The target is an acyl-CoA thioesterase from Sphingomonadaceae: MNGHIFGGWILSQMDIAAGIAAGVRAKGPVATIAIDGMKFLRPILLGDLLSVYADVRRVGNTSLTIDVEVMVQRRGTMEEMVVTQGVFVFVAIGEDGRPRPVPKE

The starting nanobody, numbered sequentially rather than by an antibody scheme: QVQLQESGGGLVQAGGSLRLSCKASGITVSNYIMTWYRQAPGKERELVALILPNGVTSTVDSVKGRFTISRDNVQNTVYLEMNNLKPEDTAVYYCNAEGLFEDVDYWGQGTQVTVSS

This is the structural model for those sequences.
Amino acid sequence: MNGHIFGGWILSQMDIAAGIAAGVRAKGPVATIAIDGMKFLRPILLGDLLSVYADVRRVGNTSLTIDVEVMVQRRGTMEEMVVTQGVFVFVAIGEDGRPRPVPKE
Amino acid sequence: QVQLQESGGGLVQAGGSLRLSCKASGITVSNYIMTWYRQAPGKERELVALILPNGVTSTVDSVKGRFTISRDNVQNTVYLEMNNLKPEDTAVYYCNAEGLFEDVDYWGQGTQVTVSS
Repeated sequence: MNGHIFGGWILSQMDIAAGIAAGVRAKGPVATIAIDGMKFLRPILLGDLLSVYADVRRVGNTSLTIDVEVMVQRRGTMEEMVVTQGVFVFVAIGEDGRPRPVPKE
Repeated sequence: QVQLQESGGGLVQAGGSLRLSCKASGITVSNYIMTWYRQAPGKERELVALILPNGVTSTVDSVKGRFTISRDNVQNTVYLEMNNLKPEDTAVYYCNAEGLFEDVDYWGQGTQVTVSS
């Protein structure tokens, strides 16, 4: 048994968390346009308790750069460890689905 | 050193066409959000059109159907094709490159477009 949970699933969780952080700052919808700096430091195992942390690194004219970190707590322990990191870039989206400037603030 | 050089502006009669070019050096345009802005006298600079690294484009409603942004990755150049020009399109047009993973953006010096009635 492999016991790993990896790939598309964790990437989608990171994108969701980063998109929430970006959307709050942009005061509206955002779309992912780039991902870089992905580091898969440790496997994610069945039974792990995951926490995804997203922090706004930079706000550009139309884009937002979000640092994302995934931590796990192994089943049956109190120890937390970083398992995945990445940098996500979003573009702010208007009501018509088109890119728009990020509001000042 | 990064440079964005706009060209292709000039005087044109209403209903006419112009093609603006933004030639980049020191960056690869497909790695940036490339945007055309314009600024008319006494007005704030406004976004006109952009092209994302993945090739998705956007234009503002006031120029929709008349202006088209495109990119030539071999020539490292971004274009703004402007058709059916109107006097209200008169402005200085600026090229902007917004970094994705860098904490910087770049601006050209602008090219004047004047549309006479």

All structures and effects on binding described here are computed predictions, not measurements.

The variant Leu52Tyr/Leu100Val is predicted to impair binding severely. In the starting design, Leu52 in CDR2 rests against the target's Val91, while Leu100 in CDR3 touches target Val89 and hydrogen-bonds through its backbone to Thr65. The variant has no reliable placement on the target, so the added bulk at one position cannot be separated from the shortening at the other. The starting design stays.

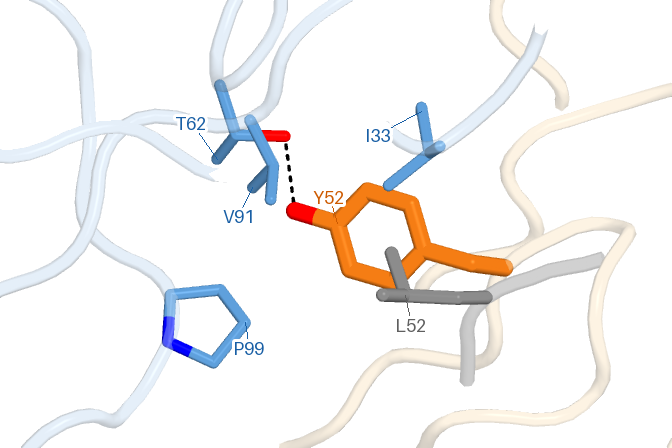
Leu52Tyr near Ile33, Thr62, Val91 and Pro99, with the old side chain gray, the new one orange and target residues blue. Throughout, dashed lines are the polar contacts of just the one model drawn; the description keeps to bonds found in a majority of the models.

Phe101Asp/Val104Leu, both in CDR3, is expected to hurt badly and is dropped. Phe101 covers the target's Ala34, Ile35, Asp36, Val87 and Val89, whereas Val104 only grazes target Arg58. No dependable complex emerges. The aspartate is the likelier culprit, since it would bring a negative charge to a mostly nonpolar patch that already holds an acid.

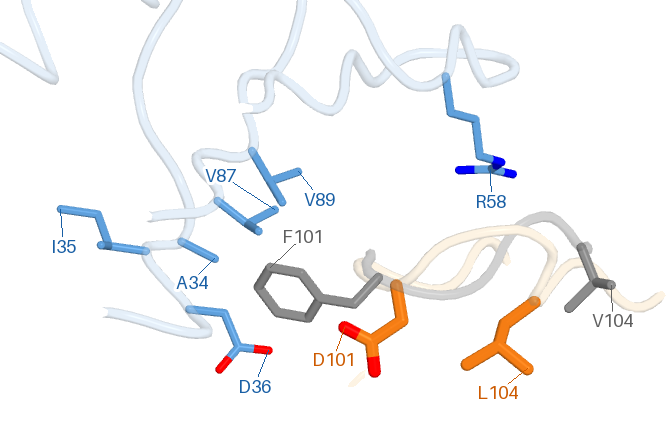
Phe101Asp/Val104Leu with target residues Ala34, Ile35, Asp36, Arg58, Val87 and Val89.

Leu52Tyr/Ser58Gly/Leu100Val is predicted to improve binding and becomes the best design so far. Tyr52 keeps the contact with target Val91, and Val100 stays on Val89, its backbone now bonding to Arg58 instead of Thr65. Gly58 in CDR2 only brushes target Pro99, where the serine sat snugly. The binder's Leu47 reaches that proline and its Thr59 gains hydrogen bonds to target Arg98, although Phe101 loses Val87. Only Ser58Gly distinguishes this variant from the first, so the glycine makes the difference in this setting, perhaps by letting CDR2 settle against the target loop.

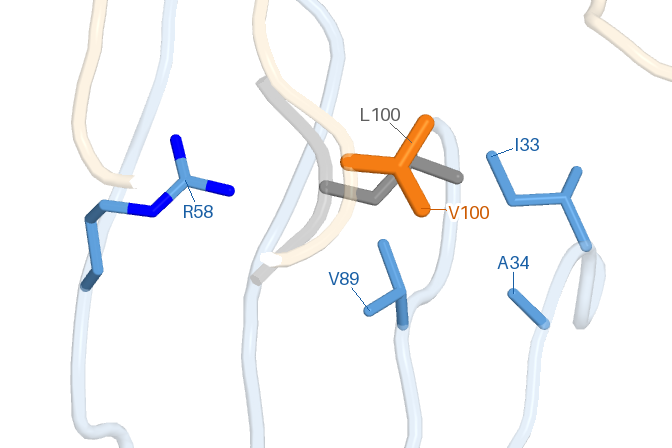
Leu100Val with target residues Ile33, Ala34, Arg58 and Val89.

For Phe101Val/Asp105Tyr in CDR3, the predicted effect is strongly negative, and neither swap is kept. Valine is hydrophobic but probably too short to span the target's Ala34, Ile35, Asp36 and Val89 as the ring does. The other swap removes the carboxylate that hydrogen-bonds to target Asn61. Either loss could explain why the variant finds no clear binding position.

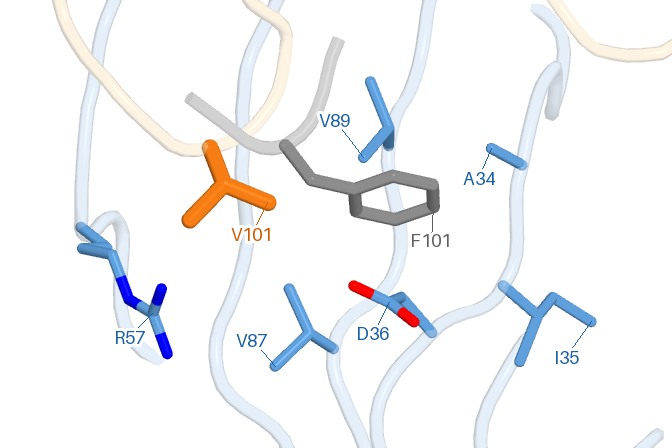
Phe101Val with target residues Ala34, Ile35, Asp36, Val87 and Val89.

Tyr52Asp is predicted to destabilize the complex greatly, so the tyrosine stays. The aspartate leaves target Val91 and scarcely reaches target Ile33. The binder's Asn54 gains a hydrogen bond to the backbone of that isoleucine, but Thr59 loses its bonds to target Arg98. A short, charged side chain seems a poor partner for this nonpolar spot.

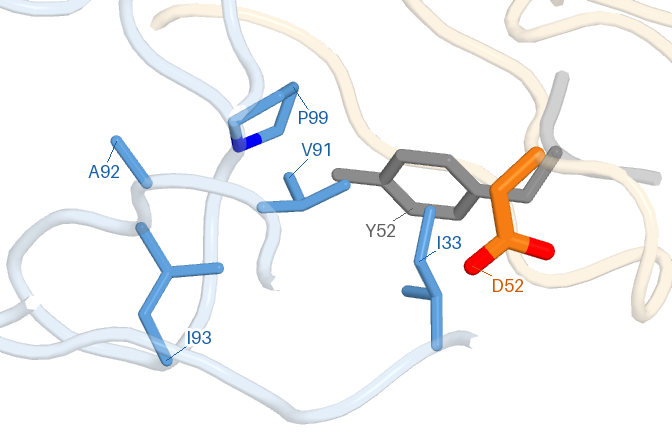
Tyr52Asp with target residues Ile33, Val91, Ile93 and Pro99.

Tyr52Leu/Glu98Arg/Glu102Asp is predicted to be very harmful and is set aside. Glu98 in CDR3 lies against the target's Gly60 and Asn61, hydrogen-bonding to the backbone of Asn61, Thr62 and Ser63 and to the hydroxyls of the latter pair. Arginine could hardly replace an acceptor there, which plausibly explains the lack of a settled complex. The other swaps may contribute, though leucine already reached target Val91 in the starting design and Glu102 merely skims target Arg58.

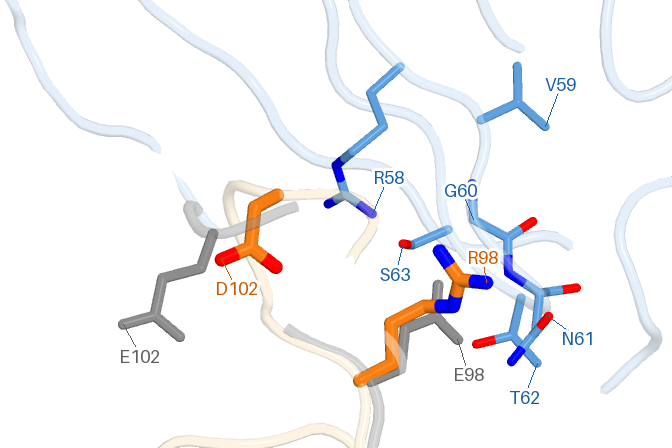
Glu98Arg/Glu102Asp laid onto the earlier design's pose, with target residues Arg58 through Ser63.

Leu50Ile in CDR2 is expected to help, and it joins the best design so far. Both side chains nestle against the target's Thr62 and Pro99, so the contacts do not explain the gain. Isoleucine branches closer to the backbone and may fit the same space better.

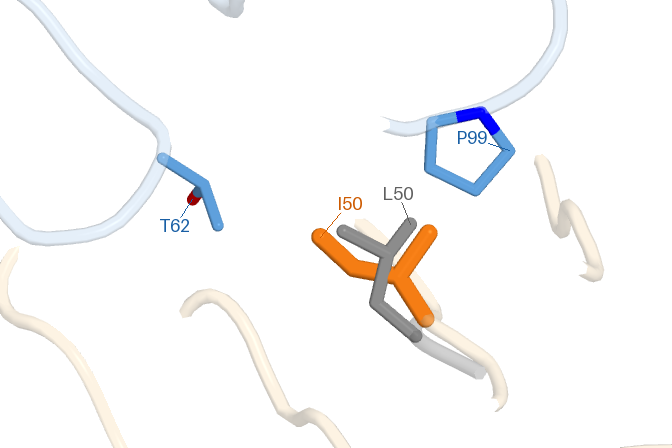
Leu50Ile with target residues Thr62 and Pro99.

A large negative effect is predicted for Gly99Glu in CDR3, and the glycine is retained. It makes only glancing contact with the target's Arg58 and Ser63, yet the glutamate variant cannot be placed with confidence. The loop may need glycine's backbone freedom here, or have no room for a long, charged side chain.

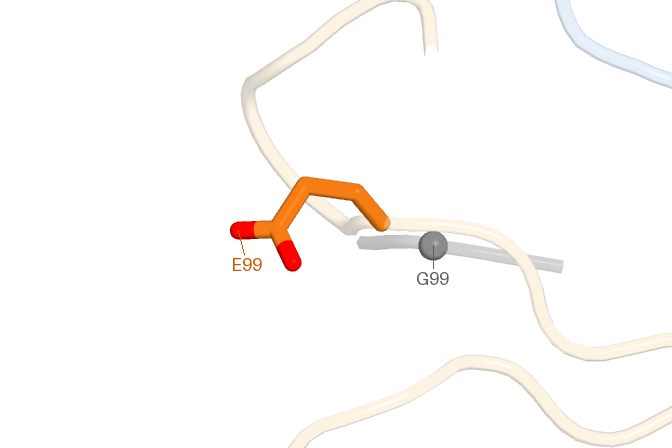
Close-up of Gly99Glu, with no target residue near enough to be drawn.

Ile33Thr/Tyr52Phe/Gly99Ala is predicted to impair binding sharply and is not carried forward. Threonine adds polarity where the binder's Ile33, in CDR1, meets the target's own Ile33. Phenylalanine removes the hydroxyl from the ring on target Val91, and alanine restricts the CDR3 backbone. Each swap is modest, and with no trustworthy arrangement to inspect, none can be singled out.

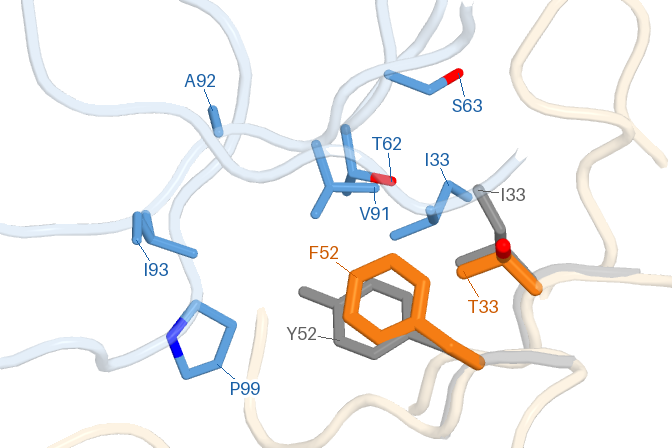
Tyr52Phe/Ile33Thr laid onto the earlier design's pose, with target residues including Ile33, Thr62, Val91 and Pro99.

Asp103Thr in CDR3 is predicted to be harmful, so the aspartate remains. Both residues lean on the target's Arg58, and the contacts alone give no reason for the decline. Aspartate formed a salt bridge with this arginine in the starting design, and its charge may still be useful without one.

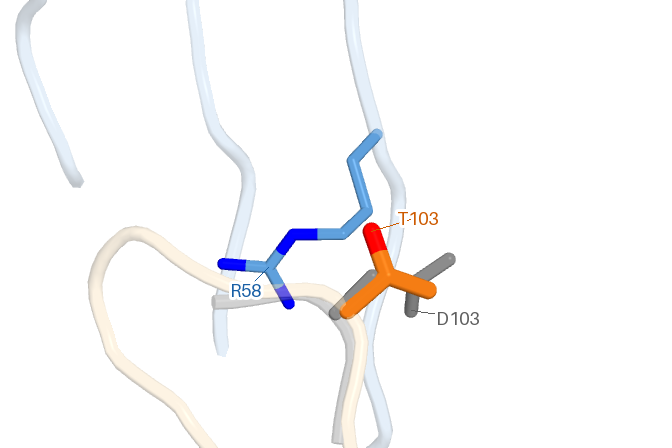
Asp103Thr beside target Arg58.

Ile50Tyr is expected to hurt a great deal and is discarded. The isoleucine fits against the target's Thr62 and Pro99, while the tyrosine variant has no well-defined position on the target. Since leucine also fits here, the space probably suits a medium aliphatic side chain and is too tight for the ring.

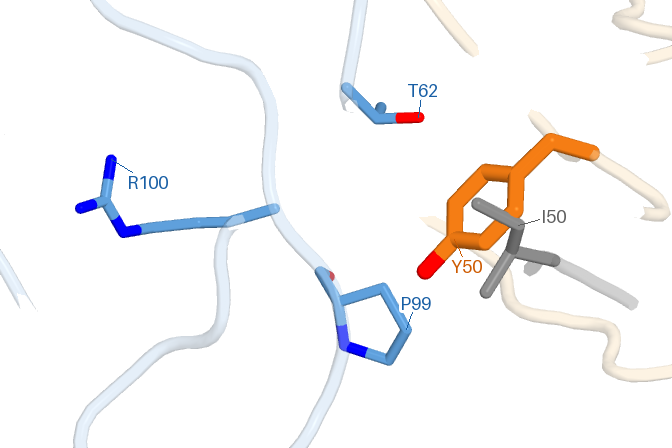
Ile50Tyr with target residues Thr62, Pro99 and Arg100.

With Asp103Ile/Asp105Thr, the complex is predicted to be heavily destabilized, and both aspartates are kept. Asp103 adjoins the target's Arg58 and Asp105 hydrogen-bonds to its Asn61, but the variant yields no convincing arrangement. Stripping negative charge from beside a basic, polar stretch of the target is a plausible cause, though the share of each swap is unknown.

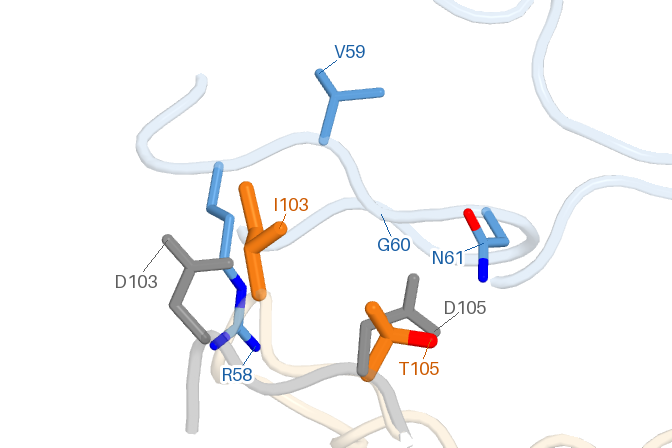
Asp103Ile/Asp105Thr laid onto the earlier design's pose, with target residues Arg58, Val59, Gly60 and Asn61.

Asn54Ser/Val100Tyr is predicted to stabilize the complex, and both swaps pass into the best design so far. Position 54 in CDR2 has no lasting target contact before or after. Tyr100 keeps the valine's contacts with target Ile33, Val89 and Arg58, reaches Ala34 as well, and adds a hydrogen bond from its backbone to Thr65. The binder's Glu98 gains a salt bridge with target Arg58, while Phe101 loses Ile35. The ring's wider coverage is a likely explanation, although the serine's part is not separated out.

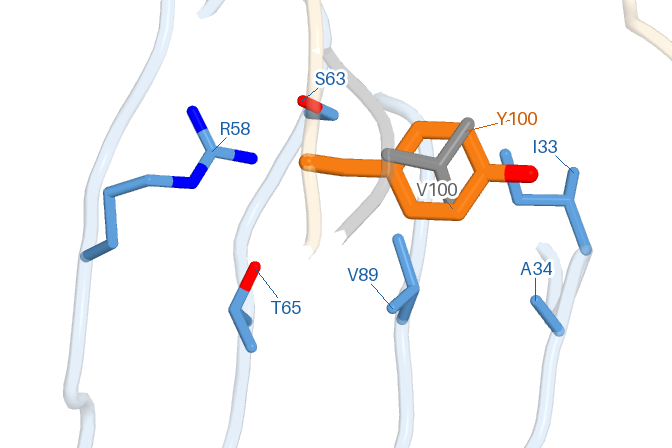
Val100Tyr with target residues Ile33, Ala34, Arg58, Thr65 and Val89.

The predicted effect of Asn96Gln/Phe101Arg in CDR3 is negative, and the variant is left behind. Position 96 stays at the fringe of target Asn61. Arg101 forms a salt bridge with target Asp36 but gives up the phenylalanine's contacts with Ala34, Val87 and Val89, and Glu98 loses its bond to the hydroxyl of target Thr62. The new ion pair apparently does not repay these losses.

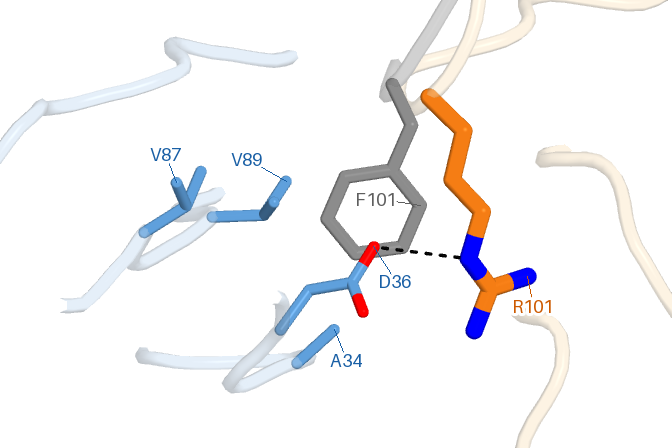
Phe101Arg with target residues Ala34, Asp36, Val87 and Val89.

Tyr52Trp/Phe101Asn/Asp103Pro is predicted to be highly harmful and is also dropped. It enlarges the ring on target Val91, puts a small amide on the patch around target Val87 and Val89, and replaces the acid beside target Arg58 with a rigid proline. No credible complex results, and any of these swaps could be responsible.

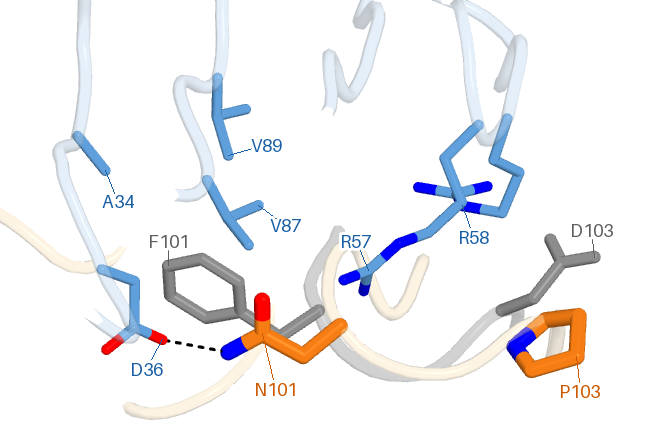
Phe101Asn/Asp103Pro with target residues Ala34, Asp36, Arg58, Val87 and Val89.

Tyr100Leu is predicted to impair binding, so the tyrosine is retained. Leucine keeps the backbone hydrogen bond to target Thr65 but loses the one to Arg58, along with the packing against target Ile33, Ala34 and Val89. Phe101 regains target Ile35, evidently without making up the difference. This lone swap supports the idea that the broad ring itself is useful at position 100.

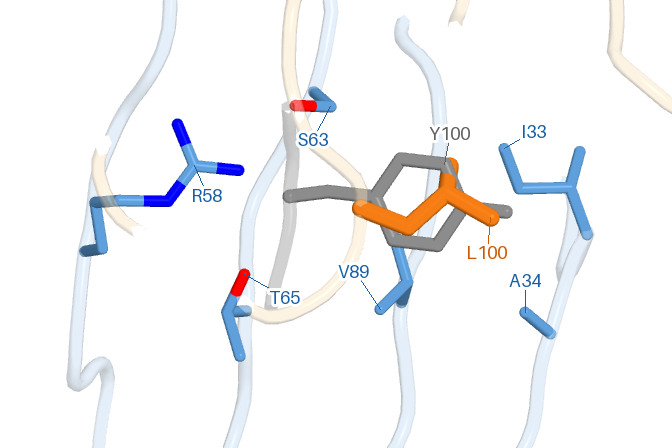
Tyr100Leu with target residues Ile33, Ala34, Arg58, Thr65 and Val89.

The best design overall carries Leu50Ile/Leu52Tyr/Asn54Ser/Ser58Gly/Leu100Tyr and is predicted to bind far better than the start, with a confidently modelled interface: QVQLQESGGGLVQAGGSLRLSCKASGITVSNYIMTWYRQAPGKERELVAIIYPSGVTGTVDSVKGRFTISRDNVQNTVYLEMNNLKPEDTAVYYCNAEGYFEDVDYWGQGTQVTVSS

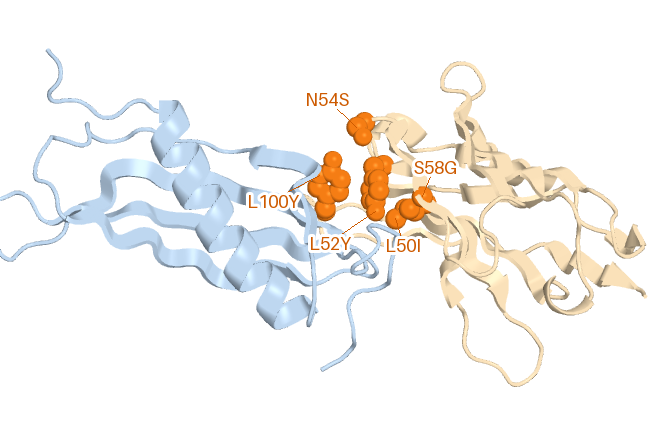
The whole final complex, with the target pale blue, the binder pale orange and the side chains that differ from the start as orange spheres.

On the target's strands, the predictions favor broad hydrophobic cover. The binder's Tyr100 and Phe101 spread over target Ile33, Ala34, Val87 and Val89, with Tyr52 on Val91 and the binder's Ile33 on its target namesake. Along the target's Arg58 to Ser63, they favor acids: Glu98 at the center of the hydrogen bonds, Asp103 beside Arg58 and Asp105 at Asn61, with glycine kept at binder position 99. At the target loop from Arg98 to Pro101, they favor a compact fit, with Ile50 and framework Leu47 on Pro99, Thr59 and Asp61 engaging Arg98, and glycine at position 58, at least in the setting where it was tried.

The predictions argue against tyrosine at binder position 50, aspartate at 52, glutamate at 99, a return to leucine at 100 and loss of the acid at 103. Every variant that replaces Phe101, Glu98 or Asp105 is also predicted to bind worse, though always with other swaps present, so these residues appear best left in place.